The target is pseudoazurin, a small copper-containing electron carrier from Pseudomonadota. The site in question is made mostly of loops, with contributions from helices and a strand.

Target sequence: MIIRSLTALLLLTGPVWAEVHEVKMLNSNDTGNMVYEPDFLTVAPGDTIKFIPTDPSHNAESIKEMTPEGAEPIKGKINQELEVTLTEEGIYGIKCTPHYAMGMVMLIEVGEGHEITLPEKMPRGVQNRFDDILERAGREAS

Our starting design, a 65-residue minibinder: QLKDFSEDTYDDVLVYFFMNFPKTGDKFVAKYLNDADDDDHFVEILLKWLKKNPKDHQAIYDAYQ

Every structure and binding outcome here is computed, and none is measured. The starting design has no reliably modelled position on the target. Each replacement is made in the binder and judged against the current lead, the best design so far.

## Design 1: V15->W

Would V15->W, in helix 1, disrupt binding to the target?

Result: Yes, predicted binding is weaker. Tryptophan is much bulkier than valine, but neither design docks reliably, so contacts cannot tell us why it loses.

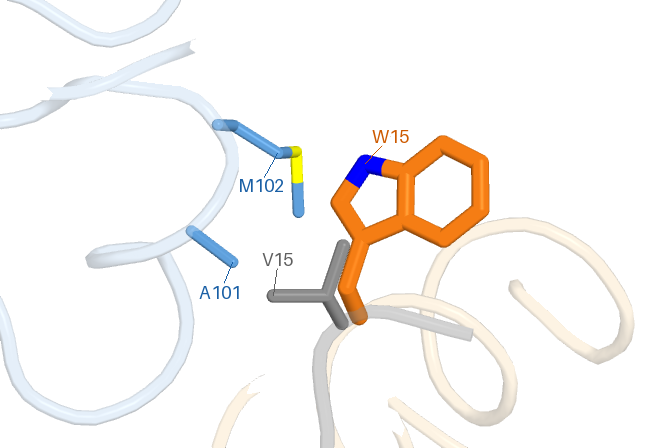
V15->W near target A101 and M102, with the old binder laid onto the new pose, the old side chain gray, the new one orange and target residues blue. Each close-up shows one of several predicted models, with close polar atoms joined by dashes; the text goes by what most predictions agree on, which may be fewer bonds.

## Design 2: F18->L

What's the verdict on F18->L, a turn further along?

Result: Unfavourable, with weaker predicted binding. Leucine stays hydrophobic but gives up the aromatic ring. The ring may matter, though we again have no dependable complex to inspect.

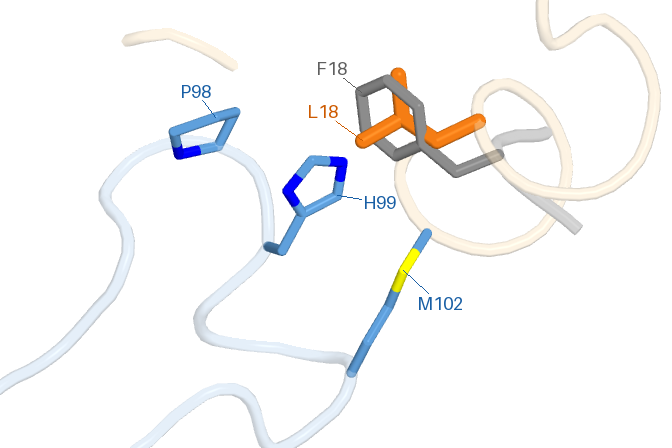
F18->L beside target P98, H99 and M102.

## Design 3: D39->Y

Is the D39->Y variant, altered in helix 3, predicted to be the better binder?

Result: Yes, predicted far better. The binder now takes a definite position, with Y39 against target T97 and Y100. An aromatic ring probably covers this surface more readily than a carboxylate, which is costly to strip of water. This becomes the current lead.

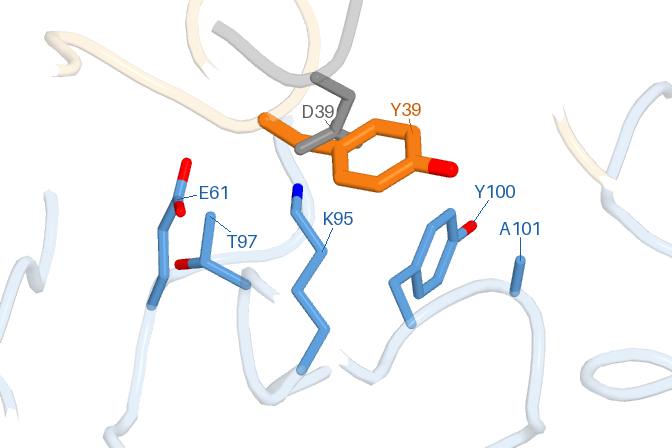
D39->Y among target E61, K95, T97, Y100 and A101.

## Design 4: D38->Q

Is the interaction likely to be reinforced by D38->Q, in the loop before helix 3?

Result: No, likely badly undermined. Binder D38 only grazes target E61, K75 and T97, yet with the longer, neutral glutamine the docking becomes uncertain. Such faint contacts do not explain so large a loss.

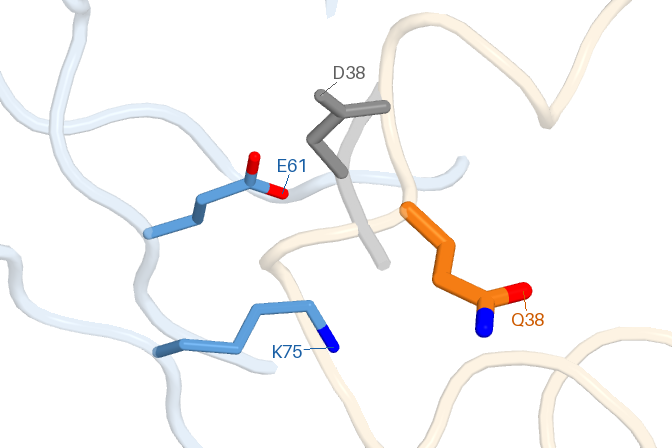
D38->Q near target E61 and K75, with the variant laid onto the earlier design's pose.

## Design 5: D11->Y + F18->Y

True or false: D11->Y + F18->Y, both in helix 1, would boost affinity.

Result: False; predicted affinity falls sharply. In the current lead, D11 rests against target A101 and P123, and F18 against target P98, H99 and M102. The variant has no reliable placement. Bulk at 11 or a buried hydroxyl at 18 could be responsible, but we cannot separate them.

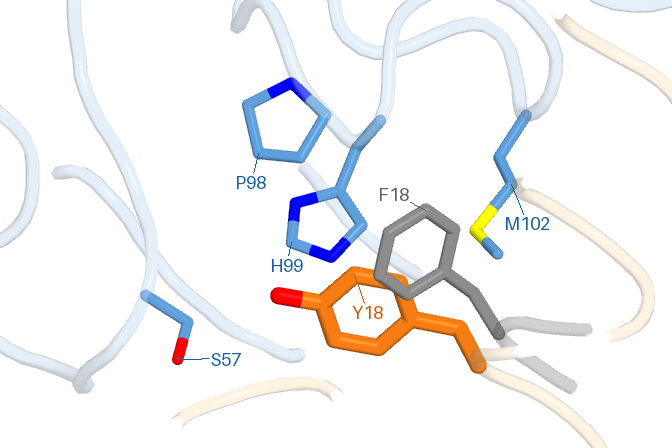
F18->Y beside target S57, P98, H99 and M102.

## Design 6: D38->E

Would D38->E, which keeps the loop's charge, disrupt binding?

Result: Yes, predicted binding is severely disrupted. Aspartate's light contacts again give way to uncertain docking, so charge alone is not enough. Glutamate and glutamine are both one carbon longer, suggesting that the short aspartate helps shape this loop.

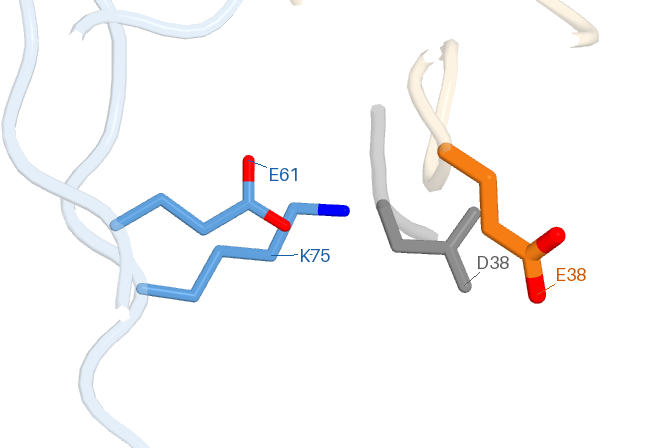
D38->E near target E61 and K75.

## Design 7: F18->G

What's the verdict on F18->G, which removes the side chain?

Result: Unfavourable; modelled binding weakens. The ring's packing against target P98, H99 and M102 gives way to a backbone hydrogen bond to target H99. Binder F17, M19 and F21 gain contacts, while D11, V15 and D26 lose theirs with target A101, M102 and S57, respectively. The rearrangement apparently cannot make up for the ring.

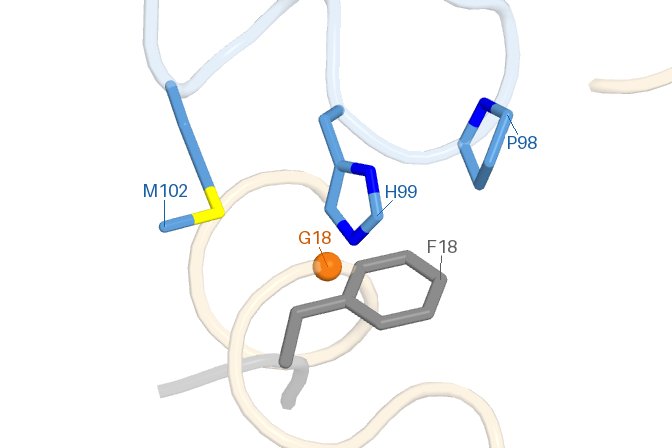
F18->G beside target P98, H99 and M102.

## Design 8: D11->E

Is the D11->E variant predicted to be the better binder?

Result: No, predicted comparable. The longer acid still meets target P123 but leaves target A101. Binder M19 picks up target M102, while binder Y39 loses target T97. These shifts may cancel, and D11 stays.

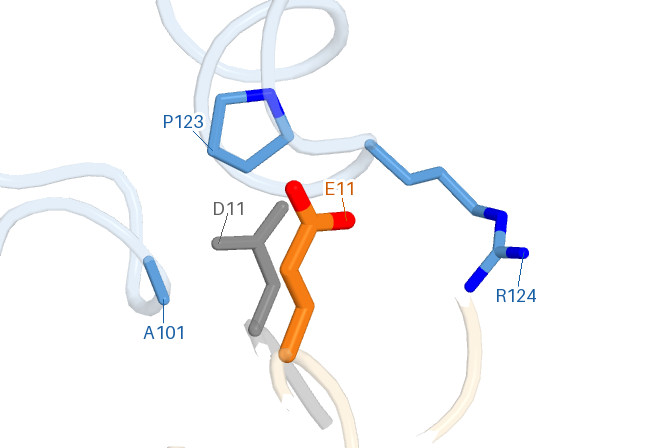
D11->E near target A101, P123 and R124.

## Design 9: D11->M

Is the interaction likely to be reinforced by D11->M?

Result: No, likely greatly undermined. As with glutamate, contact with target P123 remains and binder M19 reaches target M102. Here, though, binder A36 loses its backbone hydrogen bond to target K75. Since glutamate is tolerated, negative charge may matter at 11, perhaps because target R124 is nearby.

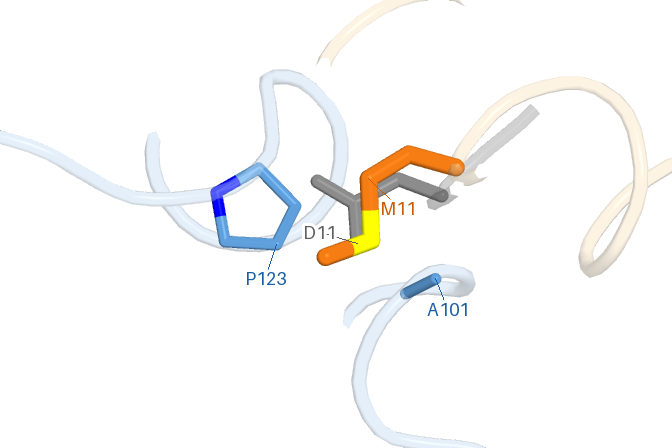
D11->M near target A101 and P123.

## Design 10: V15->I + F18->N

True or false: V15->I + F18->N would raise affinity.

Result: False; computed affinity drops steeply. Binder V15 and F18 together cover target P98, H99, A101 and M102, and the variant no longer docks convincingly. Polar asparagine seems ill suited to this largely nonpolar patch, but the larger isoleucine may contribute too.

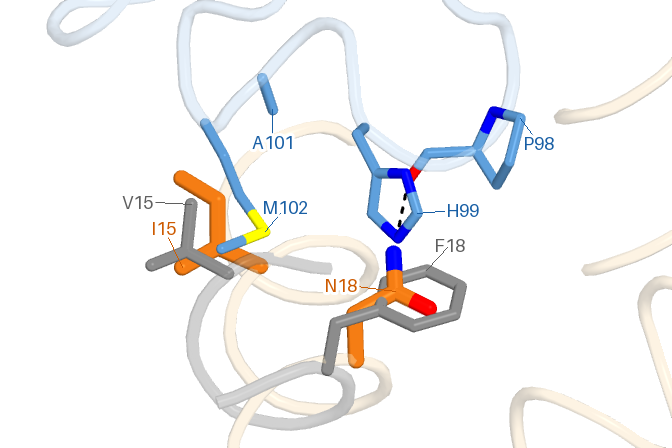
V15->I + F18->N facing target P98, H99, A101 and M102.

## Design 11: D37->E

Would the loop replacement D37->E disrupt binding?

Result: No, modelled binding looks undisturbed. Either acid merely brushes target K75, so there seems to be room for extra length here, unlike at binder position 38. The current lead keeps D37.

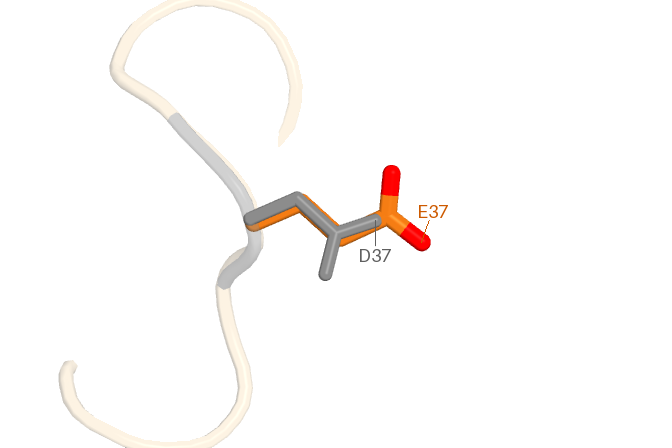
D37->E, with no target residue close enough to be drawn.

## Design 12: D12->L + D26->K

What's the verdict on D12->L + D26->K, in helices 1 and 2?

Result: Strongly unfavourable, with much weaker predicted binding. Binder D12 forms a salt bridge with target R124, and binder D26 a hydrogen bond with target S57. Leucine cannot make that bridge, lysine reverses the charge at 26, and the docking becomes unreliable. Either replacement, or both, could be the cause.

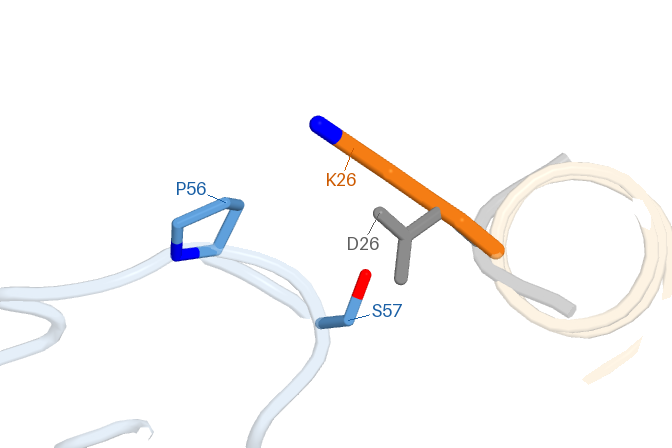
D26->K near target P56 and S57, with the variant laid onto the earlier design's pose.

## Design 13: L14->V

Is the L14->V variant, altered in helix 1, predicted to bind better?

Result: Yes, predicted better. Leucine hardly meets target A101, whereas valine sits against it. The shorter side chain may let the helix fit more snugly. V14 joins the current lead.

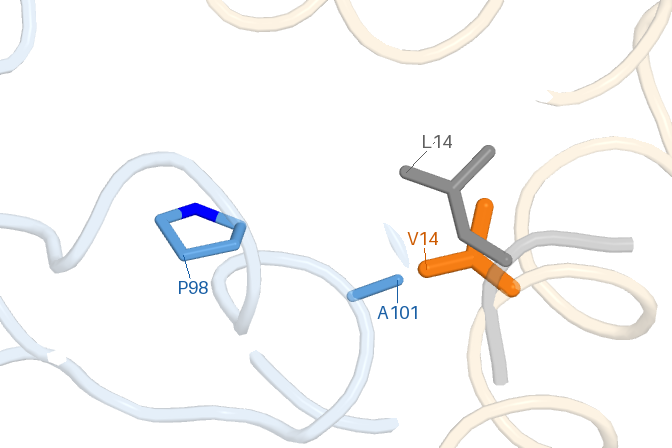
L14->V beside target P98 and A101.

## Design 14: V14->M + Y39->A

Is the interaction likely to be reinforced by V14->M + Y39->A?

Result: No, likely severely undermined. Binder position 14 shifts its contact from target A101 to M102, and A39 still meets target Y100, though without a ring. Binder V15 loses target A101, and binder F18 loses target P98. Methionine may displace helix 1 while alanine covers less surface, but neither effect is isolated.

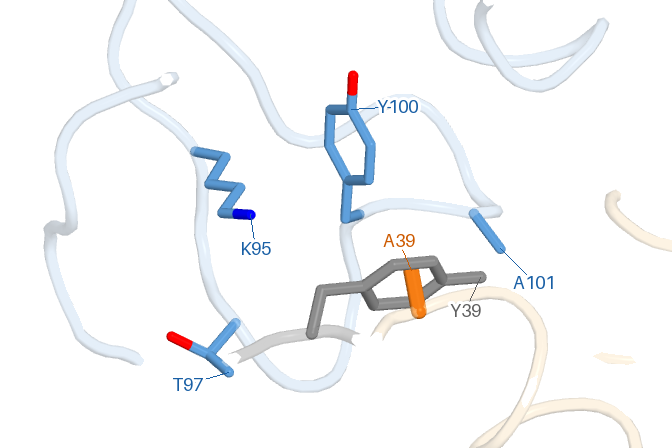
Y39->A among target K95, T97, Y100 and A101.

## Design 15: D56->I + Y64->L

True or false: D56->I + Y64->L, both in helix 4, would boost affinity.

Result: True, predicted affinity rises greatly. Neither position holds a consistent contact with the target before or after, so contacts do not explain the gain. An effect on the binder's own fold is possible. Both replacements enter the current lead, with the credit undivided.

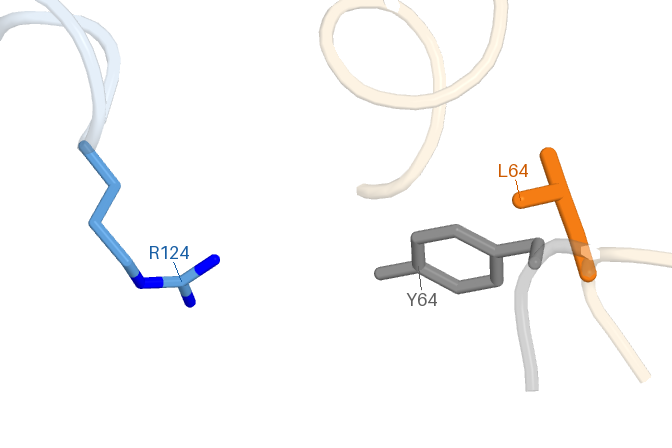
Y64->L, with target R124.

## Design 16: V15->W

Would V15->W disrupt binding when made in the current lead?

Result: Yes, predicted binding suffers, as it does in the starting design. Both side chains lie against target A101 and M102. With tryptophan, binder Y39 gains a backbone hydrogen bond to target E61, and binder Y39 and F42 reach target T97, but binder D11 and Y39 lose target A101. The large ring seems to push its neighbours into a poorer fit.

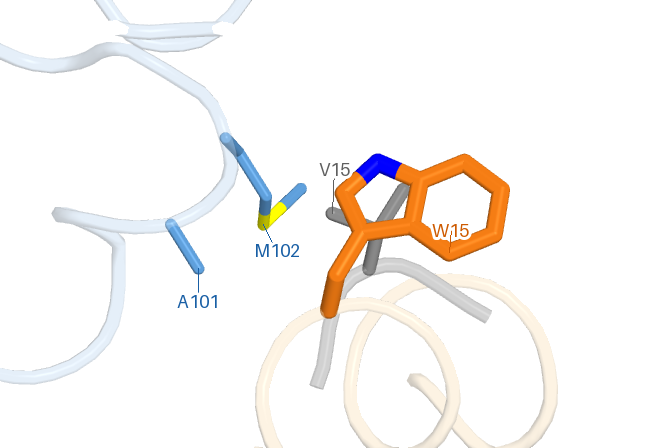
V15->W beside target A101 and M102.

## Design 17: L33->A

What's the verdict on L33->A, in helix 2?

Result: Favourable: predicted binding improves. Leucine touches target I78, T97 and P98. Alanine keeps only target I78, which binder N34 now meets as well. Trimming the side chain may let helix 2 settle closer to that target loop. A33 is carried forward.

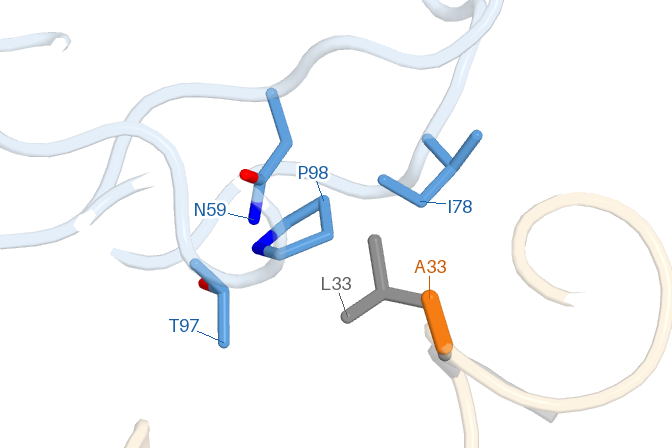
L33->A among target N59, I78, T97 and P98.

## Design 18: D26->N

Is the D26->N variant predicted to be the better binder?

Result: No, predicted comparable. Asparagine preserves the hydrogen bond to target S57, suggesting that this bond matters more than the negative charge. The current lead retains D26.

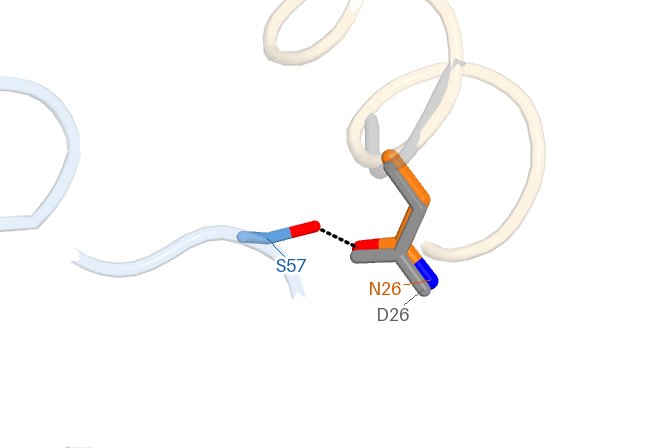
D26->N beside target S57.

## Design 19: V29->Q

Is the interaction likely to be reinforced by V29->Q, in helix 2?

Result: No, likely heavily undermined. Valine nestles among target S57, I78 and P98. Glutamine forms hydrogen bonds to target S57 and H99 but gives up target I78 and P98. Binder D26 and D37 also lose their hydrogen bonds to target S57 and K75. The new bonds apparently repay neither these losses nor the nonpolar packing.

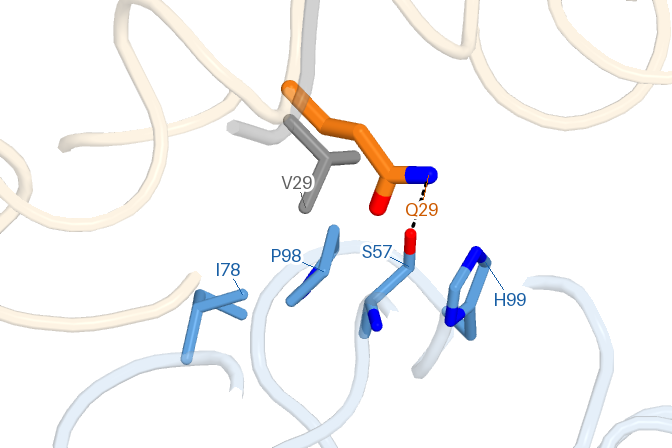
V29->Q among target S57, I78, P98 and H99.

## What the target wants

The best design overall is design 17, which carries L14->V + L33->A + D39->Y + D56->I + Y64->L. It has a confidently modelled interface and is predicted to bind far better than the start.

Its sequence: QLKDFSEDTYDDVVVYFFMNFPKTGDKFVAKYANDADDYDHFVEILLKWLKKNPKIHQAIYDALQ

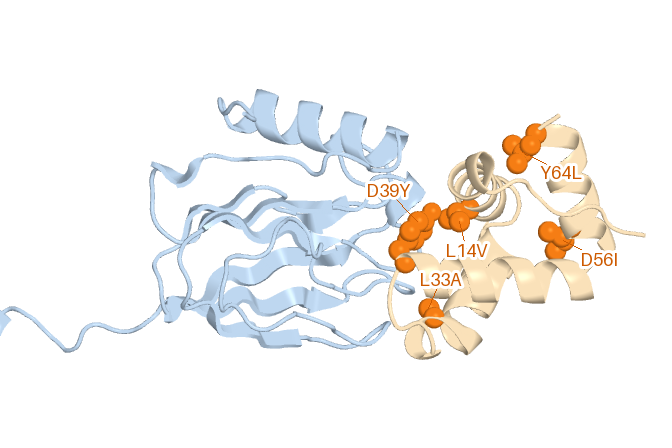
The whole final complex, with the target pale blue, the binder pale orange and side chains that differ from the start as orange spheres.

The predictions favor a close, largely nonpolar fit over target P98 to M102 and nearby I78. On the binder, that means aromatic rings at F18 and Y39, supported by F42, and compact side chains at V14, V15, V29 and A33. They also favor I56 and L64 as a pair, although neither steadily touches the target.

Around this core, the models favor an acid at binder position 11, aspartate at 38, and aspartate or asparagine at 26 to bond with target S57. Binder N34, A36 and D37 add hydrogen bonds involving backbone atoms along the target's K75 to I78 loop. Binder D12 is prudent to keep, though it is never replaced alone.

The predictions argue against tryptophan at binder position 15, losing the ring at 18, lengthening the side chain at 38, and trading the nonpolar fit at 29 for hydrogen bonds.